# Antibody Fv variants against the KH domain of ribosomal protein uS3

The target is the KH type-2 domain of small ribosomal subunit protein uS3 from Solibacter usitatus.

Target sequence: LKAALRERLKSAGVSSIEVDRPGNKLRVTIRTSRPGIIIGRKGAEIEKLKQDMAKKTKREVFIDIQEVH

Starting antibody Fv, numbered sequentially along each chain (H: marks heavy-chain residues, L: light-chain residues, and target residues have no prefix): VH: EVQLVQSGAEVKKPGASVKVSCKASGYIKGINNLHWVRQAPGQGLEWIGGIFVTLNFIKYRQKFQGRVTMTADTSTSTVYMELSSLRSEDTAVYYCARRSSSFSGDSSLYLLAVWGQGTLVTVSS VL: DVQVTQSPSSLSASVGDRVTITCRSSQSLLDDDDLNALSWYLHKPGKAPQLLIYEASNRASGVPDRFSGSGSGTDFTLTISSLQPEDFATYYCMQSYDFPYTFGQGTKVEIK

Backbone model:
């Protein structure tokens, strides 16, 4: 999961991707210097990944974007 | 089809605040990522910022930082933009906009494909 | 911030004319998938803006094929191959490469 996200978001200045499983949920935290790319052009891929993860894991999935400088 | 319906026109005095709503209707379930864009009379389009509920992220254009607040109410599928300390140069039509709800296997994105009808905010003494 | 500049600021043309509008970016909008984060919008007074072109060259759904976009990197062009009466509007390019998203200053197309 992390490797796939990092490859798809490599132009977005991703510094870290964390995955944790609080309770019955799956939380993905993406720290980036360029959140505008993630939210803009790459957003459809992230939403598709979110849906695929929810289907595969049968968990509610949250994505947190954190801007870093 | 997806529609964004905004609250009605507002007339405000300098120094006041305005809160504009943008409600998603049609086949949309829940609130998605929304951008706000304005156009002052005789001026071009200006991006204000956006609230990205599905990504737990909010970004404001620097010139509005400290005066703008965007919030979402997921139970009503509504996003609000509040602009405080109004000045005459804030007179504009304010639009909410979002990407298409469609996904594809491509990385393509219709960034501002769906627009609200606009809300005229007039700031005058 | 990434800036985009349109040319011309306004133009007058007749129905049937070929119209070309350019947009130049202060930095490359080409990403690592070789896609350009540039879109074109049509805006008429009293109406919401309408997306015409995304990723520099793809027409949005329902947009007539007389509208085409081209260019890559820093230089982009919107072309209207045969201007129609309903094409009187102001046209904007917008970059979505990075925040803050920015629009060009607009090109007003007036029909003679």
């Amino acid at each position: 999961l992390k490797a796939a996200l990092r490859e798809r978001l490599k132009s977005a200045g991703v510094s870290s991707i964390e995955v944790d499983r609080p309770g019955n949920k799956l939380r993905v935290t993406i720290r980036t210097s360029r959140p505008g790319i993630i939210i803009g052009r790459k957003g459809a891929e992230i939403e598709k990944l979110k849906q695929d993860m929810a289907k595969k894991t049968k968990r509610e999935v949250f994505i947190d974007i954190q801007e870093v400088h | 089809e997806v529609q964004l319906v905004q609250s009605g026109a507002e007339v405000k005095k300098p120094g006041a605040s305005v809160k504009v709503s943008c409600k998603a209707s049609g086949y949309i379930k829940g609130i998605n990522n929304l951008h706000w864009v304005r156009q002052a009379p005789g001026q071009g389009l200006e991006w204000i910022g956006g609230i990205f509920v599905t990504l737990n992220f909010i970004k404001y254009r620097q010139k509005f930082q400290g005066r703008v607040t965007m919030t979402a109410d997921t139970s009503t599928s509504t996003v609000y933009m509040e602009l405080s300390s109004l000045r005459s140069e804030d007179t504009a039509v304010y639009y909410c906009a979002r990407r298409s709800s469609s996904f594809s296997g491509d990385s393509s994105l219709y960034l501002l494909a769906v627009w609200g009808q606009g809300t005229l905010v007039t700031v005058s003494s | 911030d990434v800036q985009v500049t349109q040319s011309p600021s306004s133009l007058s043309a007749s129905v049937g004319d070929r119209v070309t509008i350019t947009c130049r970016s202060s930095q490359s909008l080409l990403d690592d998938d070789d896609l350009n984060a540039l879109s074109w919008y049509l805006h008429k007074p009293g109406k919401a803006p309408q997306l015409l072109i995304y990723e520099a060259s793809n027409r949005a759904s329902g947009v007539p094929d007389r509208f085409s976009g081209s260019g890559s990197g820093t230089d982009f062009t919107l072309t209207i191959s045969s201007l129609q009466p309903e094409d009187f509007a102001t046209y904007y390019c917008m970059q979505s490469y990075d925040f803050p998203y920015t629009f060009g200053q607009g090109t007003k197309v007036e029909i003679k």

All structures and outcomes described here are computed predictions, and none has been checked by experiment.

## Trial 1. H:F57L/H:L109F

Our model estimates that H:F57L/H:L109F diminishes binding relative to the starting design, which remains the template, the best design so far. In the template, H:F57 lies against P35, I39, I65 and E67, while H:L109 in CDR-H3 rests on G40 and R41. The variant cannot be placed reliably on the target. Either the lost ring at H:57 or extra bulk near the glycine could be responsible.

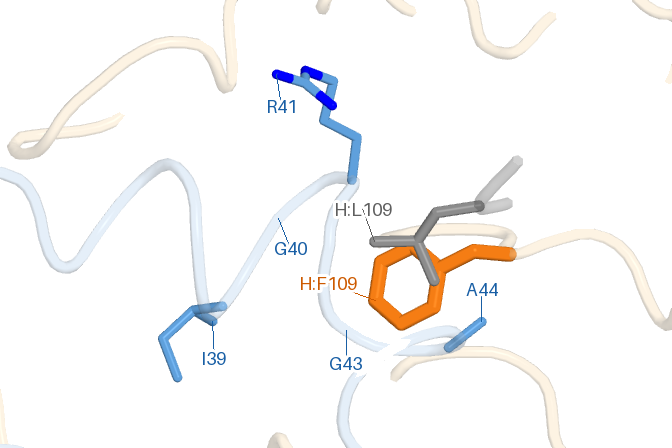
H:L109F beside I39, G40, R41, G43 and A44, with the old side chain gray, the new one orange and target residues blue. Only one of the repeated predictions is pictured each time, with dashes for its possible hydrogen bonds; only those that persist from model to model count as bonds in the text.

## Trial 2. H:T54V/H:S107T

Bearing H:T54V/H:S107T, the binder is predicted to bind more strongly, and it becomes the template. In CDR-H2, valine replaces threonine's hydrogen bond to E47 with packing against the same residue, while H:107 only grazes the target before and after. Two light-chain hydrogen bonds also disappear, so the contacts offer no clear reason for the gain.

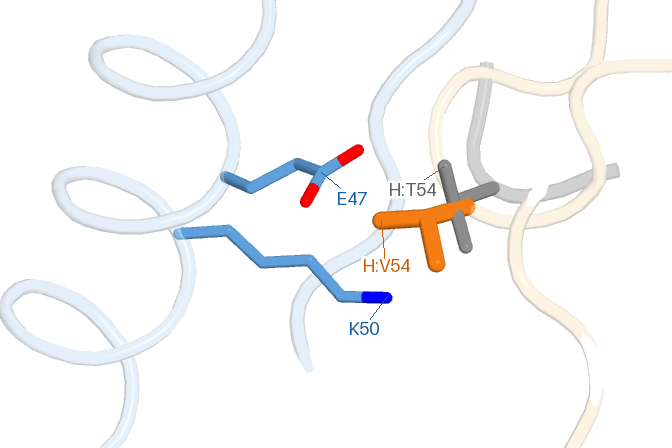
H:T54V beside E47 and K50.

## Trial 3. H:L109I/H:Y110F

With the binder modified by H:L109I/H:Y110F, its computed affinity falls, and the template stands. H:L109 had covered G40, G43 and A44, and H:Y110 had leaned on G40 and R41. Isoleucine merely brushes R41, and phenylalanine makes no lasting contact. Glycine and alanine leave the helical backbone exposed, and fitting closely against it may depend on leucine's shape, tyrosine's hydroxyl or both.

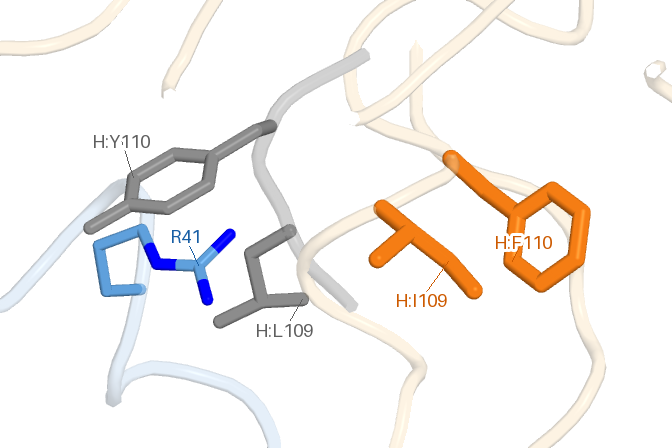
H:L109I/H:Y110F near R41, with the old binder superimposed on the new pose.

## Trial 4. H:R99S/L:D98K

When H:R99S/L:D98K is put into the binder, predicted affinity falls sharply, and neither edit is kept. H:R99 loses its hydrogen bond to the I39 backbone, and L:D98 in CDR-L3 loses its salt bridge with R34. Neither replacement engages the target. Serine is probably too short, and lysine carries the same charge as R34.

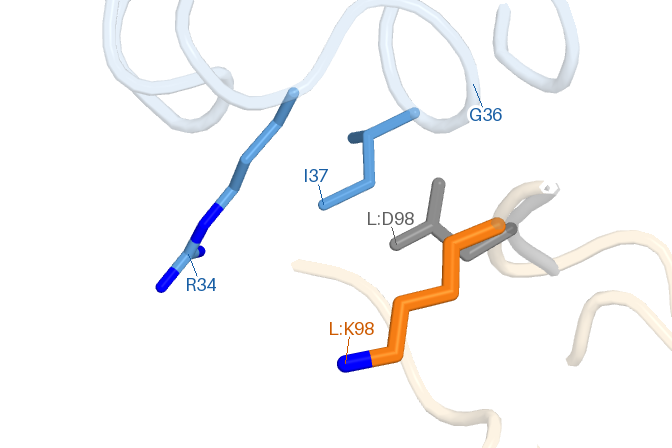
L:D98K beside R34, G36 and I37.

## Trial 5. H:F57L/L:D32G

If H:F57L/L:D32G is introduced, the predicted verdict is severe impairment, so the template is unchanged. The H:F57 ring had covered the nonpolar P35, I39 and I65, while L:D32 in CDR-L1 had hydrogen-bonded to S11 and paired with K42. No dependable pose emerges, perhaps because a hydrophobic and a charged attachment are disturbed together.

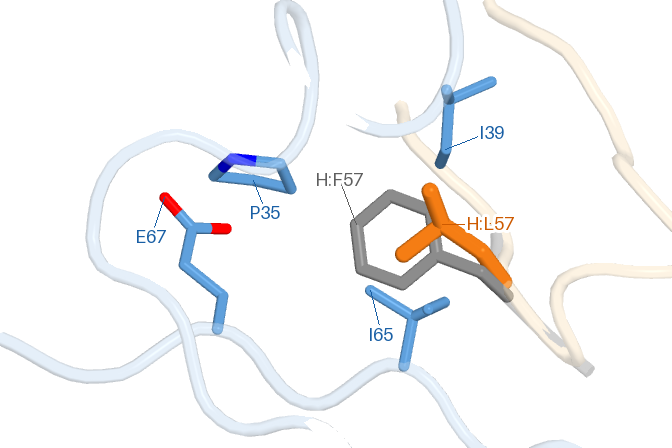
H:F57L beside P35, I39, I65 and E67, with the variant superimposed on the template's pose.

## Trial 6. H:G105S/L:L35V/L:N36D

The modelled result of H:G105S/L:L35V/L:N36D is improved binding, and all three edits enter the template. Valine at L:35 touches R41 as leucine did, and the other two positions have no stable target contact before or after. The benefit may be indirect, since new salt bridges join H:R99 to E47 and L:D33 to R8, although L:D33 also approaches the like-charged E45. No single edit can be credited.

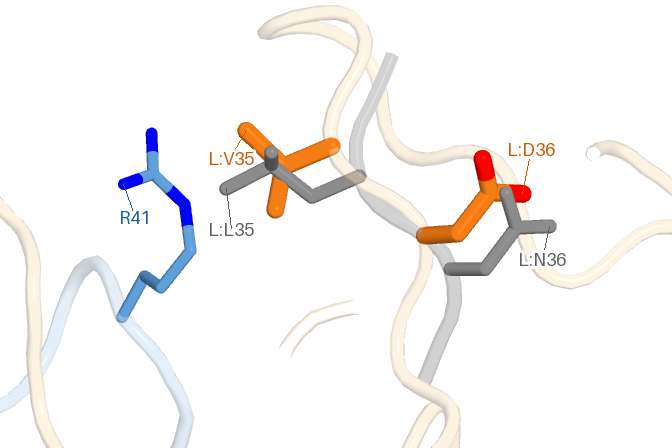
L:L35V/L:N36D near R41.

## Trial 7. L:D32E/L:Y97S

Our model estimates that L:D32E/L:Y97S greatly diminishes binding, and the pair is dropped. The pose shifts, and the longer acid at L:32 pairs with R21 and R59 instead of contacting S11 and K42. Serine at L:97 gives up tyrosine's packing on I37, and L:D33 loses its bridges to R8 and K42. New salt bridges need not signal a better interface when established contacts are lost.

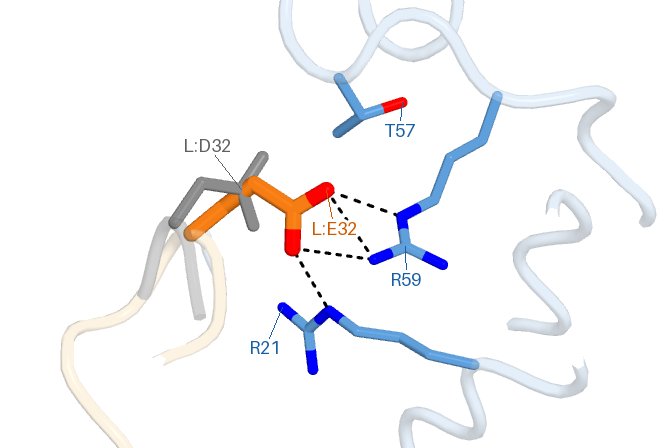
L:D32E near R21, T57 and R59, with the old binder superimposed on the new pose.

## Trial 8. H:F57I/H:T107S

Bearing H:F57I/H:T107S, the binder is expected to bind far less strongly, and the template stays. The variant has no trustworthy pose. H:T107 had no persistent contact, whereas H:F57 spanned P35, I39, I65 and E67, so the lost ring is the likelier cause. Both variants with leucine here also fared worse, suggesting that branched aliphatic side chains cover this patch poorly.

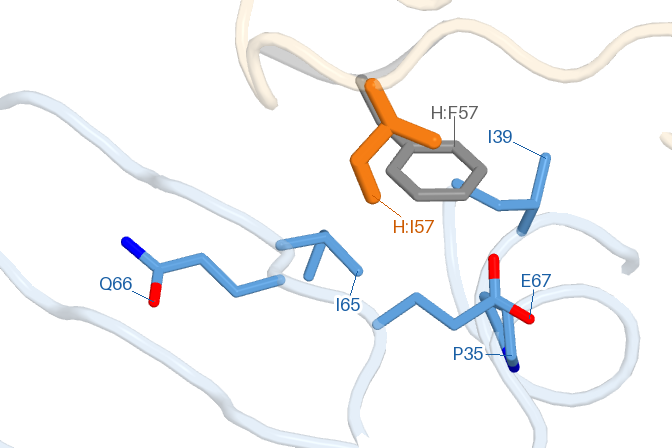
H:F57I beside P35, I39, I65 and E67, with the variant superimposed on the template's pose.

## Trial 9. H:K29H/L:Y101V

Modified by H:K29H/L:Y101V, the binder rises in predicted affinity and becomes the template. H:K29 in CDR-H1 had only skimmed Q51, and histidine holds no contact. Neither tyrosine nor valine at L:101 steadily touches the target in this comparison. Elsewhere, H:N33 gains a hydrogen bond to E47 and H:S108 settles onto G40 and R41, while L:D33 releases K42. The edits may act by letting neighbouring loops reseat.

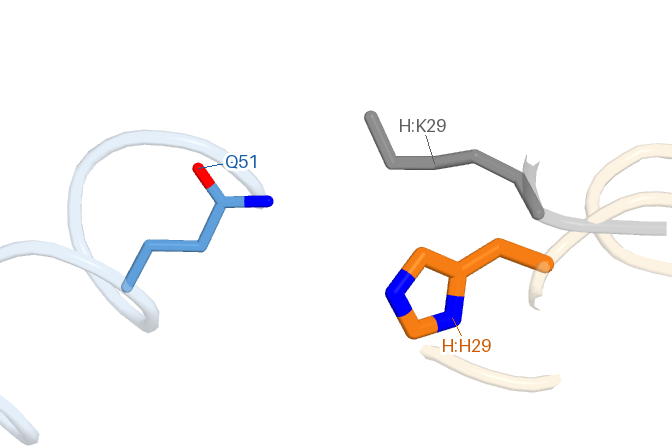
H:K29H near Q51.

## Trial 10. L:Y97I/L:F99V

Putting L:Y97I/L:F99V into the binder makes computed affinity fall steeply, so the template keeps both rings. L:Y97 had rested on I37, and L:F99 on P35, G36 and I39. The variant's placement is uncertain, but the smaller side chains plausibly cannot cover this nonpolar stretch of helix.

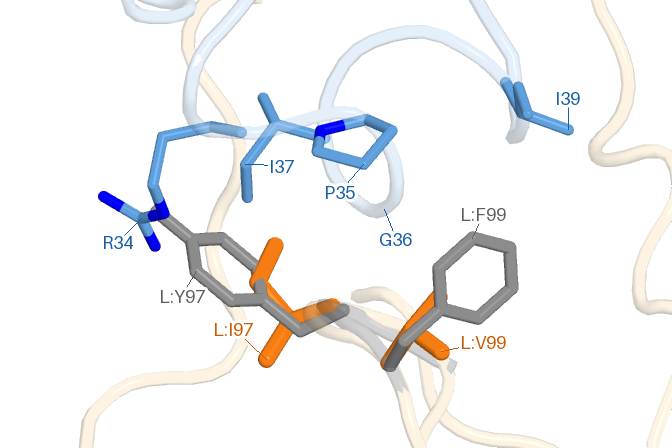
L:Y97I/L:F99V beside P35, G36, I37 and I39, with the variant superimposed on the template's pose.

## Trial 11. H:D106W/L:D31I

If H:D106W/L:D31I is introduced, the prediction is impaired binding, and neither edit is retained. H:106 stays marginal, grazing E45 instead of R41. Isoleucine at L:31 lies against R41 but cannot reproduce aspartate's salt bridge. Although L:D32 picks up R41, H:N32 and H:N33 lose their hydrogen bonds to E47, so the cost may be spread across both chains.

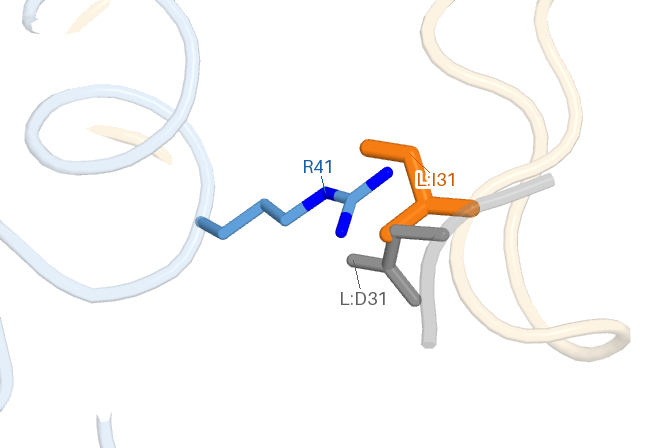
L:D31I beside R41.

## Trial 12. H:L55V/H:R99S

The computed result of H:L55V/H:R99S is much poorer binding, leaving the template in place. H:L55 had nestled between helix and strand, against I39, G43, I46, E47 and I63. Valine keeps the backbone hydrogen bond to I65 but packs only against I39 and I65, probably underfilling the site. Serine removes H:R99's faint contact with A44. Because H:R99S also accompanied the large loss in trial 4, it may share responsibility.

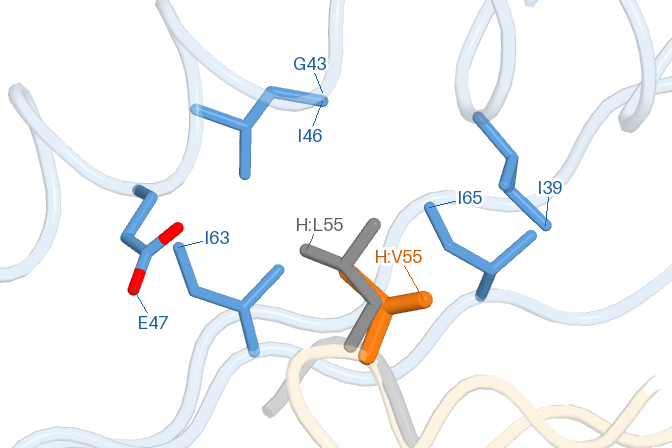
H:L55V among I39, G43, I46, E47, I63 and I65.

## Trial 13. H:Y110K/L:Y97F

Our model estimates that H:Y110K/L:Y97F sharply diminishes binding, and the pair is discarded. H:Y110 had hydrogen-bonded to the G36 backbone while covering I39 and G40, and L:Y97 had touched I37. No reliable complex is obtained. Phenylalanine preserves the light-chain ring, so the flexible, charged lysine is the stronger suspect.

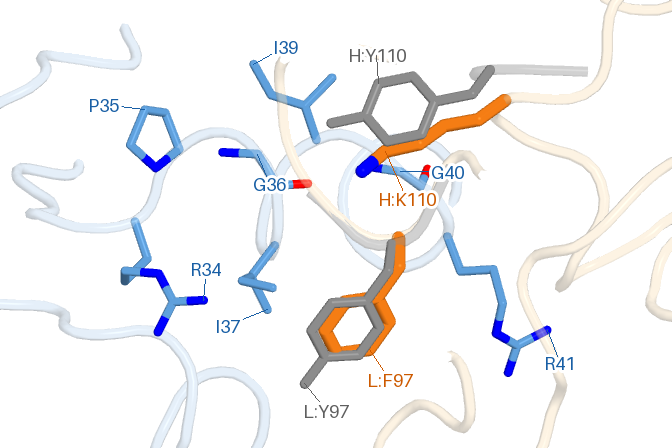
H:Y110K/L:Y97F beside G36, I37, I39 and G40, with the variant superimposed on the template's pose.

## Trial 14. H:V54Y/H:L55G/H:S105M

Bearing H:V54Y/H:L55G/H:S105M, the binder is predicted to bind far more weakly, and the template holds. H:V54 had contacted E47 and K50, H:S105 had touched K48, and H:L55 had filled the site between I39 and I63. The variant finds no convincing pose. Glycine would empty that site and loosen the loop, though the two enlarged side chains may also interfere.

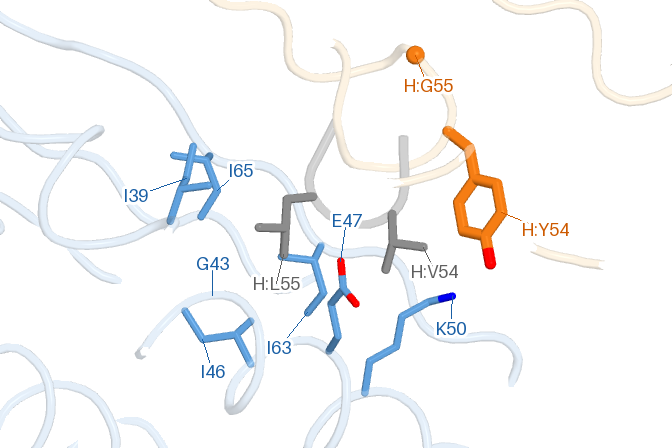
H:V54Y/H:L55G near I39, E47, K50 and I63, with the variant superimposed on the template's pose.

## Trial 15. H:L55Y/H:N56K

When H:L55Y/H:N56K goes into the binder, modelled affinity falls heavily, and the edits are set aside. Tyrosine keeps the backbone bond to I65 and hydrogen-bonds to E47, but lacks leucine's contacts with G43 and I46. Meanwhile, H:N32, H:N33 and H:V54 all release E47. Lysine at H:56 touches D64 without asparagine's hydrogen bond and sits near the positive R27. Poor fit and repulsion may both contribute.

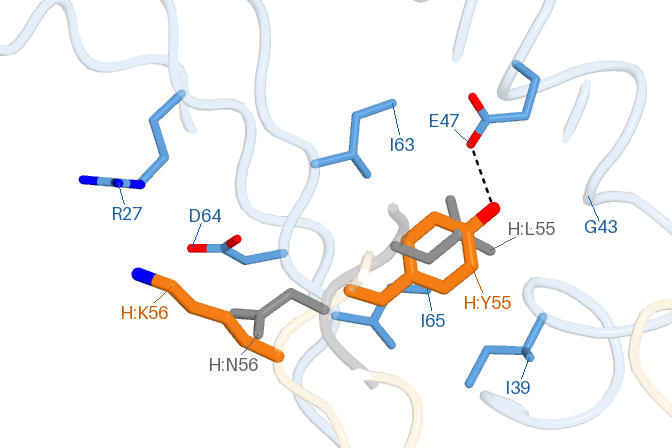
H:L55Y/H:N56K near R27, I39, E47, D64 and I65.

## Trial 16. H:R99G/H:Y110V/L:D31F

If H:R99G/H:Y110V/L:D31F is introduced, severe impairment is expected, and the template is retained. Glycine loses H:R99's slight contact with A44, and valine abandons H:Y110's hold on G36, I39 and G40. Phenylalanine at L:31 lies on I37 and R41, replacing the salt bridge to R41. The added packing apparently cannot repay these combined losses.

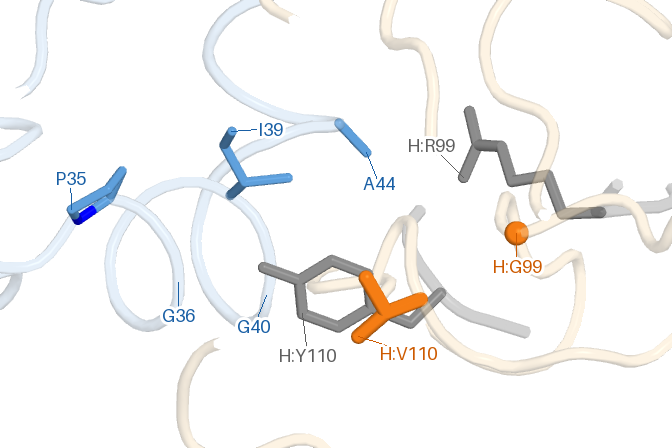
H:R99G/H:Y110V near P35, G36, I39, G40 and A44.

## The best design and the target's preferences

The best design is that of trial 9, predicted to bind far better than the start. It carries H:K29H/H:T54V/H:G105S/H:S107T/L:L35V/L:N36D/L:Y101V.

Final sequence: VH: EVQLVQSGAEVKKPGASVKVSCKASGYIHGINNLHWVRQAPGQGLEWIGGIFVVLNFIKYRQKFQGRVTMTADTSTSTVYMELSSLRSEDTAVYYCARRSSSFSSDTSLYLLAVWGQGTLVTVSS VL: DVQVTQSPSSLSASVGDRVTITCRSSQSLLDDDDVDALSWYLHKPGKAPQLLIYEASNRASGVPDRFSGSGSGTDFTLTISSLQPEDFATYYCMQSYDFPVTFGQGTKVEIK

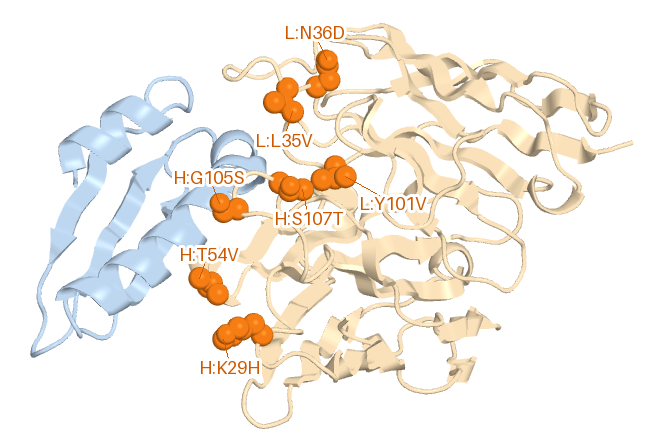
The whole final complex, with the target pale blue, the binder pale orange and side chains that differ from the start as orange spheres.

Because edits always came in groups, preferences at single positions are inferences. The predictions favor a closely fitted nonpolar centre around I39: leucine at H:55, whose backbone pairs with I65, leucine at H:109 against the glycine-rich helical surface, and the rings of H:F57, H:Y110, L:Y97 and L:F99. H:F52 also contacts I39 but was never varied.

Around this centre, they favor complementary polar groups. The acids L:D31, L:D32, L:D33, L:E55 and L:D98 meet the basic R8, R34, R41 and K42, while H:N32, H:N33, H:N56 and H:K59 engage the acidic E47, D64 and E67.

The predictions argue against removing central rings, resizing H:L55, shortening H:R99, replacing the contacting acids or placing lysine near a target arginine. They favor leaving the centre intact and editing its margins, where compact residues such as H:V54 and L:V35 are accommodated.